# Side-chain replacements in a minibinder against a DinB superfamily protein

The surface covered by this binder lay on a DinB superfamily protein from Roseivirga pacifica. It combined a helical face, rich in histidines and bearing charged side chains, with a neighbouring loop that presented a tyrosine and a leucine. All structures and binding outcomes described here were computed, and none was measured in an experiment.

Target sequence: MRTDYKLKEITLAAFEEFLMVTEGQVNYKPTPEKWSAKEVLGHLIDSACNNHGRFVRAQFTEQLEIESYAQNEWVEIQDYQNQDWQDLLIMWRQYNLLLSNLMFNTPPATREKADSISGFQAYGKNLQETPNTLGYLMEDYVAHLKHHLGQIRTLISAEE

Starting binder, 87 residues: MTYEEALDLLESLRFALEDGELDLSPEDAAAALAIMREAAREMGRTGSFDEARRVEALRAKLSPEDFEKVMASINAFLGGNGSDRRR

This is the structural model for those sequences.
């Protein structure tokens, strides 16, 4: 399944799944130091923002170095905990639909160009290759998104 | 555990460790990541995942406290992904 279609399908399904959850469920924090569902969703919005730039720049940069960003500071500064869940969910959906379109528009040769990214430490496509293409970065973005959707499901289920 | 289930577990653990979700010491987080990377390489060579061997590698390398945190995450993944267990 193509990465753009996979992202779109997951996004639309998760939007429907989470649309009707309660404020109590999404405000719940396991401890003050751990993220609520709102903060996890906010982190996914931040991930979309940072990877939007990476996906674009990788297409006109000989080799794009991937650097981590200060994700905890991003979540704290935006103050996602005190924002409306449905507003965050709509923003998250729309950003990922935009990213799906960007992936769709990315030429296959551009996605598979060897050594187009560096600093990225994910498992390779066949577990024996160094992940150094834009295509791997896009697949890793979707895998990271899926991981955090699982985290949200766990948090929502933990609330009494 | 199927090959695909093992890949999903390893990906989920990588993200949890990299994002600091498990509150491990930096040394133990790095050790757990290295063990998971080695497991992925071995799976690529052999086509199989030896769960018991990887659990023992974690136990041997991590502090008892951090080992329990990693095992709790693994068990939550296996239990919380009921559809994955049905896969």

At the start, the binder's first helix supplied most of the contacts. Its Leu7 and Leu10 rested against the target loop at Leu127 and Tyr123, its Arg14 formed a salt bridge with target Asp140, and its Ser12 hydrogen-bonded to target His147. Each step altered the incumbent, meaning the best design so far, and was compared with it.

## Step 1: Glu21→Thr

With Glu21→Thr, the design was predicted to bind far worse. From the loop after the binder's first helix, Glu21 had hydrogen-bonded to and leaned on target His147, while making a backbone hydrogen bond with target Lys34. The variant could not be placed reliably on the target. Threonine, shorter and uncharged, probably could not stand in for the carboxylate.

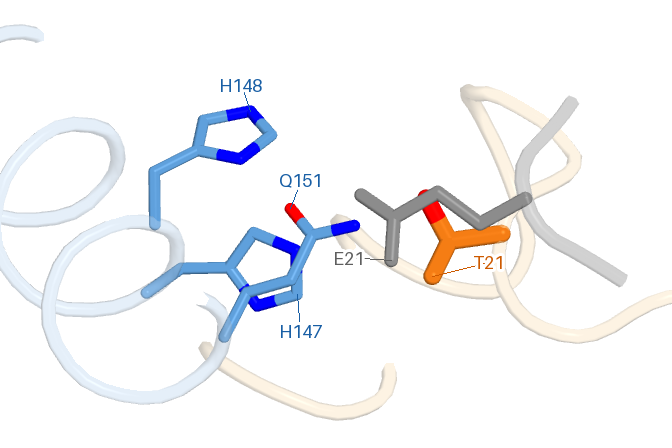
Glu21→Thr beside target His147, His148 and Gln151, with the old side chain in gray, the new one in orange and target residues in blue. Dashes in these pictures mark polar contacts in a single prediction; some don't hold up in repeat predictions, and the text doesn't count them.

## Step 2: Phe15→Ile

Phe15→Ile, in the first helix, was also predicted to bind far worse. The phenylalanine ring had lain across target Asp140, Ala143, His144 and His147, and no dependable binding arrangement emerged without it. Isoleucine is hydrophobic too, which suggested that the ring's breadth and flatness mattered.

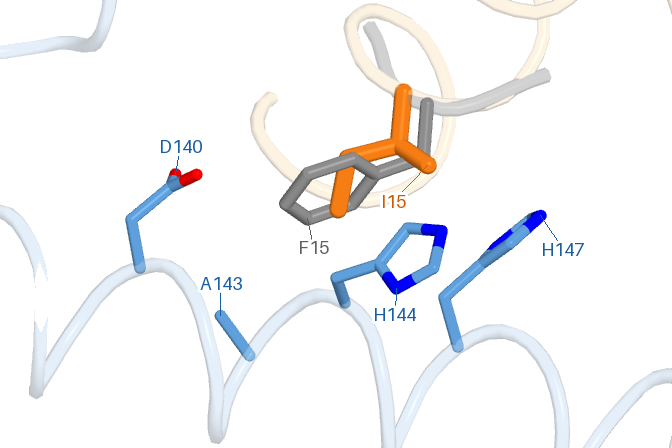
Phe15→Ile, overlaid on the earlier pose, with target Asp140, Ala143, His144 and His147.

## Step 3: Glu11→Ser

The replacement Glu11→Ser was predicted to bind better, and the variant became the incumbent. On the first helix, Glu11 had held a negative charge close to that of target Asp140. Serine only grazed target Tyr123 and Ala143, so the gain probably came from relieving repulsion.

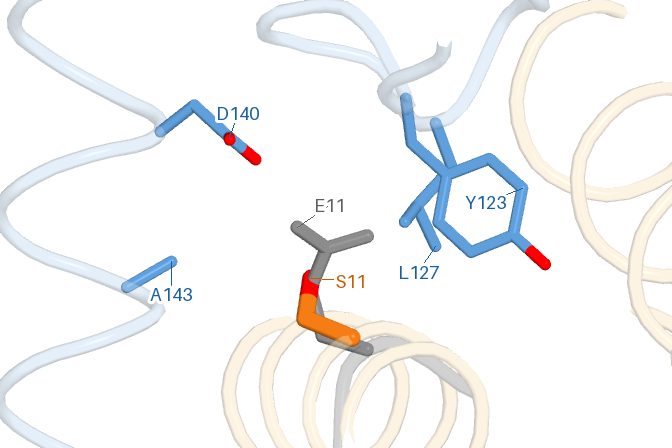
Glu11→Ser near target Tyr123, Leu127, Asp140 and Ala143.

## Step 4: Asp19→Glu

Asp19→Glu gave a design predicted to bind far worse, so the incumbent stayed. Asp19, at the end of the first helix, had been in only faint contact with target Gln71 and His148. Glutamate keeps the charge and adds a methylene group, but the variant's placement was too uncertain to explain the loss.

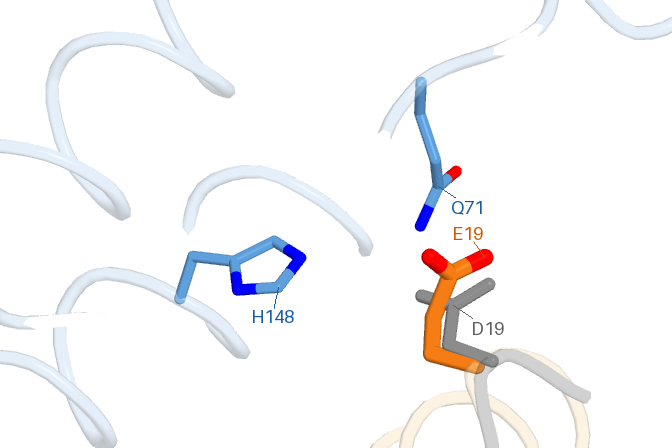
Asp19→Glu, overlaid on the earlier pose, with target Gln71 and His148.

## Step 5: Arg37→Val

After Arg37→Val, in the second helix, the design was predicted to bind better, and valine was carried forward. Arginine had merely brushed target Gln121 and Tyr123, whereas valine settled against target Leu127, plausibly a better match for a compact nonpolar group.

Elsewhere, binder Asp8 met target Lys146 and binder Asp19 hydrogen-bonded to target Gln71. Binder Glu21 and Asp23 lost their links to target Lys34, and binder Ala40 no longer rested on target Tyr123.

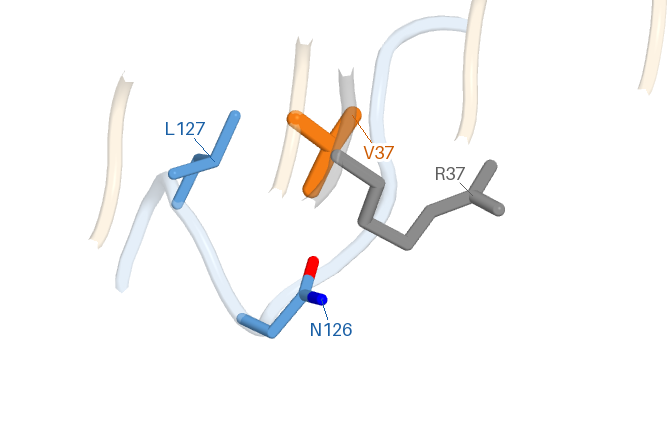
Arg37→Val, with the old binder overlaid on the new pose, near target Asn126 and Leu127.

## Step 6: Asp19→Glu + Met36→Gln + Gly80→Gln

The combination Asp19→Glu + Met36→Gln + Gly80→Gln was predicted to bind better, and all three replacements were kept. Where Asp19 had hydrogen-bonded to target Gln71, the longer Glu19 lay against that residue and hydrogen-bonded to target His43, His144 and His148. In the fourth helix, Gly80's backbone hydrogen bond with target Arg153 gave way to Gln80 resting on target Gly150. Position 36, in the second helix, had no lasting target contact in either form.

No single replacement could take the credit. Asp19→Glu alone had fared badly in step 4, so its effect apparently depended on its companions or on the newly present Val37.

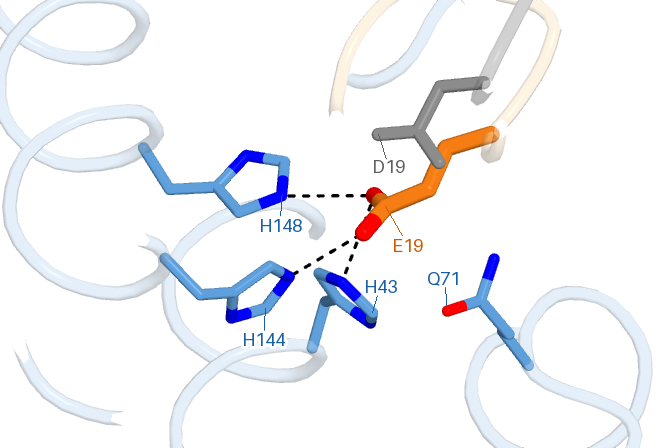
Asp19→Glu among target His43, Gln71, His144 and His148.

## Step 7: Ala40→Val

The Ala40→Val variant was predicted to bind far worse and was set aside. Ala40, in the second helix, had just reached target Leu127, and with valine no trustworthy complex was obtained. The branched side chain may have crowded this spot, or suited the helix less well than alanine.

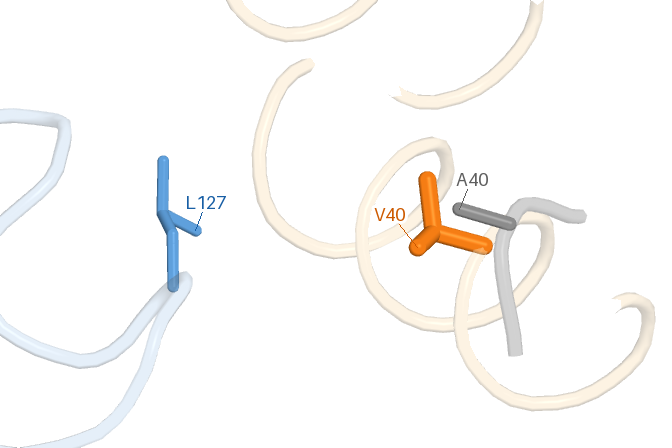
Ala40→Val next to target Leu127.

## Step 8: Glu19→Ser + Glu21→Asn + Val37→Tyr

Together, Glu19→Ser + Glu21→Asn + Val37→Tyr produced a design predicted to bind far worse. In the incumbent, Glu19 bonded to the target's histidine cluster, Glu21 bonded to target His147, and Val37 now sat against target Tyr123. The variant found no convincing position. Losing the carboxylates or adding a bulky ring could each have been responsible.

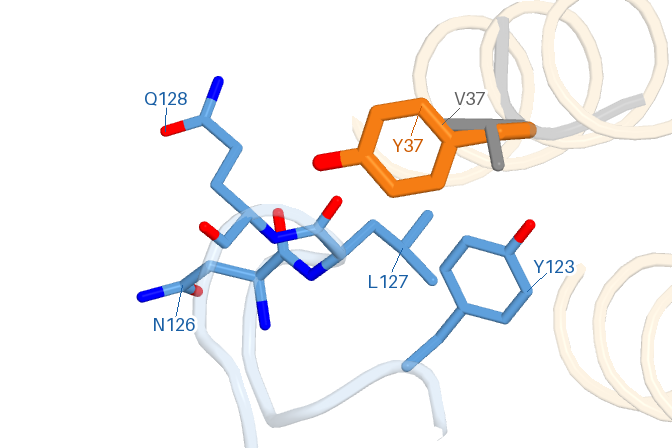
Val37→Tyr, overlaid on the earlier pose, with target Tyr123, Asn126, Leu127 and Gln128.

## Step 9: Ala16→Ser

Ala16→Ser, in the first helix, was predicted to bind better and entered the incumbent. Both side chains made only glancing contact with target His147. A hydroxyl may suit these polar surroundings, but the contacts did not explain the gain.

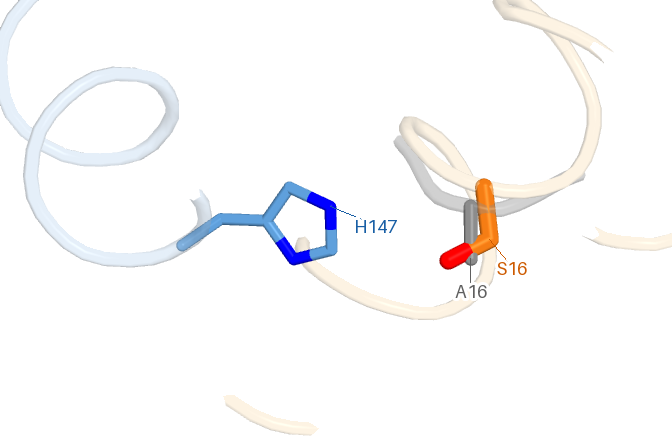
Ala16→Ser beside target His147.

## Step 10: Glu19→Leu

Carrying Glu19→Leu, the binder was predicted to bind far worse. The hydrogen bonds to target His43, His144 and His148 disappeared, and leucine only skimmed target Gln71, His147 and His148. Leucine has comparable bulk but cannot hydrogen-bond through its side chain, suggesting that this site needed a polar partner.

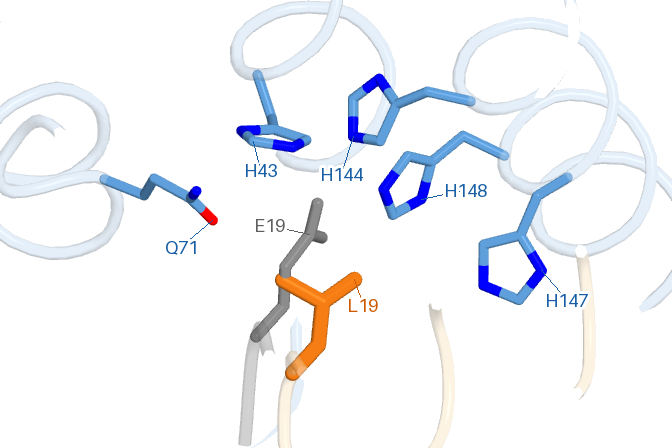
Glu19→Leu among target His43, Gln71, His144, His147 and His148.

## Step 11: Glu21→Lys

The charge reversal Glu21→Lys was predicted to bind far worse. Glu21 had hydrogen-bonded to target His147, and the lysine variant had no reliable placement. Lysine offers length but cannot accept a hydrogen bond when charged. Taken with the threonine result, this pointed to a need for the carboxylate.

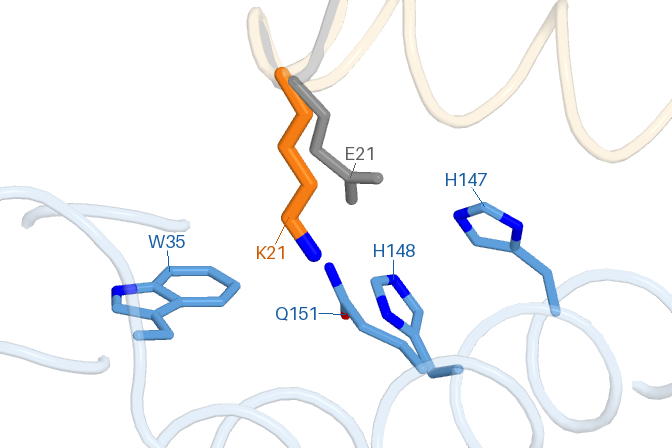
Glu21→Lys, overlaid on the earlier pose, with target Trp35, His147, His148 and Gln151.

## Step 12: Ala57→Arg

With Ala57→Arg, the design was predicted to bind about as well as before, and the incumbent was retained. Neither residue at this third-helix position kept any contact with the target, which probably explained why a large change in size and charge mattered so little.

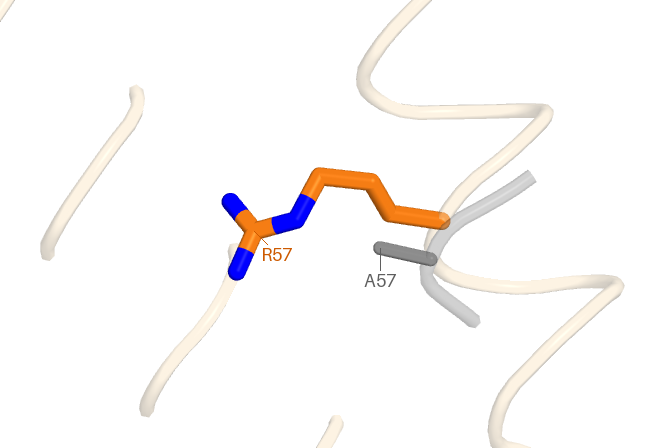
Ala57→Arg, with no target residue near enough to be drawn.

## Step 13: Phe15→Thr

Phe15→Thr left a design predicted to bind far worse. The ring covering target Asp140, Ala143, His144 and His147 was removed, and the binder's position again became uncertain. Threonine and isoleucine differ in polarity, yet both fared badly, consistent with a need for a broad aromatic surface.

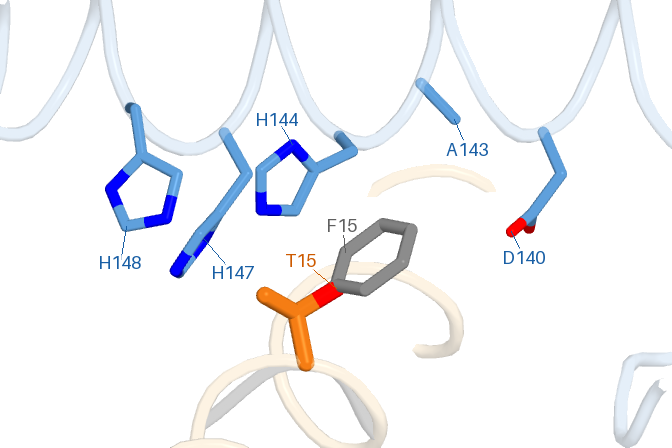
Phe15→Thr, overlaid on the earlier pose, with target Asp140, Ala143, His144, His147 and His148.

## Step 14: Glu19→Ala + Arg41→Ala + Gln80→Gly

The variant bearing Glu19→Ala + Arg41→Ala + Gln80→Gly was predicted to bind far worse. Ala19 lost contact with the target histidines and Gln71. Arg41, in the second helix, had lain against target Leu127 and hydrogen-bonded to its backbone, whereas alanine scarcely reached it. Gly80 retained neither glutamine's contact with target Gly150 nor its hydrogen bond to target Thr154.

Binder Glu21 also lost its bond to target His147. With several side chains trimmed at once, the loss could not be apportioned.

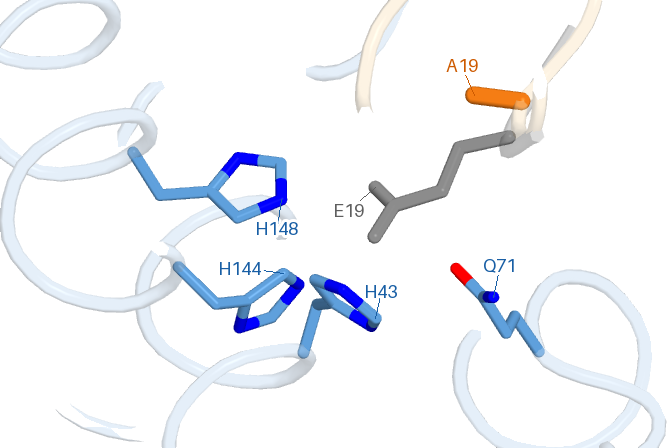
Glu19→Ala among target His43, Gln71, His144 and His148.

## Step 15: Asn81→Tyr

Asn81→Tyr, in the fourth helix, was predicted to bind worse. Neither side chain engaged the target consistently. Binder Glu21 and Asp23 regained their links to target Lys34, while binder Leu7 came away from target Leu127. The effect was presumably indirect, perhaps through a shift in how the binder sat.

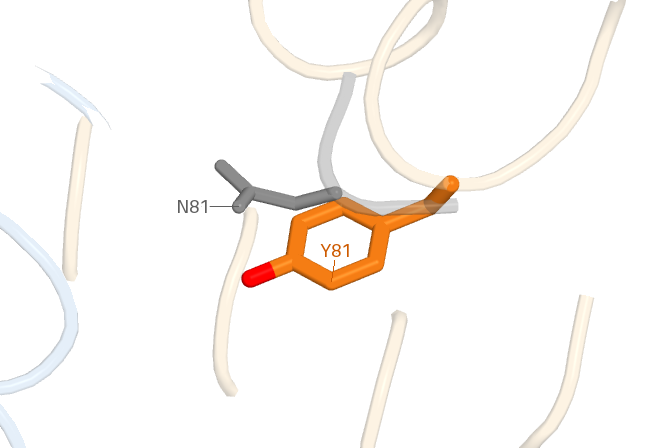
Asn81→Tyr, with the old binder overlaid on the new pose and no target residue near enough to be drawn.

## Step 16: Tyr3→Gln

Following Tyr3→Gln, the design was predicted to bind far worse. Tyr3, early in the first helix, had lightly touched target Asn126 and Leu127, while glutamine held no contact. Binder Glu19 also lost its hydrogen bond to target His43. The ring's light contact hardly explained so large a loss, though it may have helped position the helix.

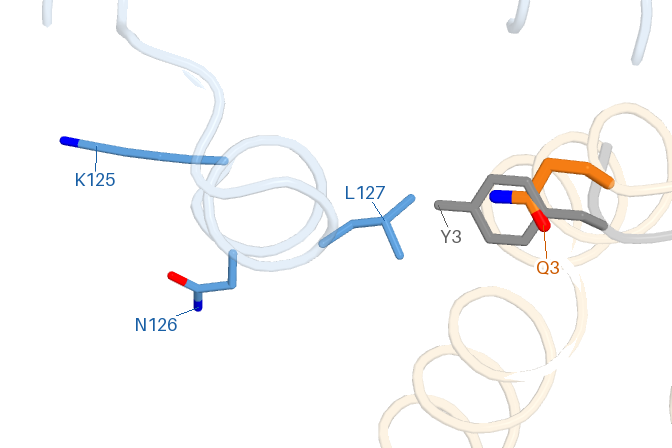
Tyr3→Gln near target Lys125, Asn126 and Leu127.

## The final design and what the target favored

The best design overall was the incumbent from step 9, predicted to bind far better than the start. It carried Glu11→Ser + Ala16→Ser + Asp19→Glu + Met36→Gln + Arg37→Val + Gly80→Gln.

Final sequence: MTYEEALDLLSSLRFSLEEGELDLSPEDAAAALAIQVEAAREMGRTGSFDEARRVEALRAKLSPEDFEKVMASINAFLGQNGSDRRR

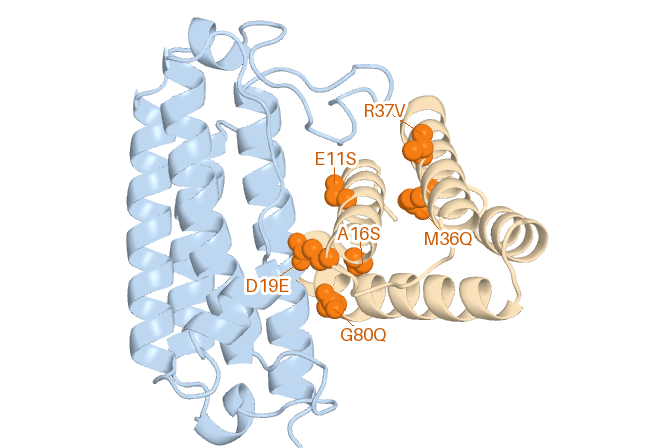
The final complex, with the target in pale blue, the binder in pale orange and side chains differing from the start as orange spheres.

On the target's helical face, the predictions favored an aromatic ring at binder position 15, glutamate at 21 for target His147 and, in the final setting, glutamate at 19 for target His43, His144 and His148. Serine was preferred at binder positions 11 and 16. Binder Asp8 and Arg14 paired with target Lys146 and Asp140, and binder Ser12 and Gln80 hydrogen-bonded to target His147 and Thr154, although none of these was tested alone.

At the target loop, the models favored nonpolar contact with Tyr123 and Leu127, supplied by binder Leu7, Leu10 and Val37, with binder Arg41 bonding to the loop's backbone. They also favored keeping binder Tyr3 and Asn81 despite little or no direct contact. The predictions argued against an acid beside target Asp140, added bulk at binder position 40, smaller branched residues at 15, and loss of the carboxylates at 19 and 21.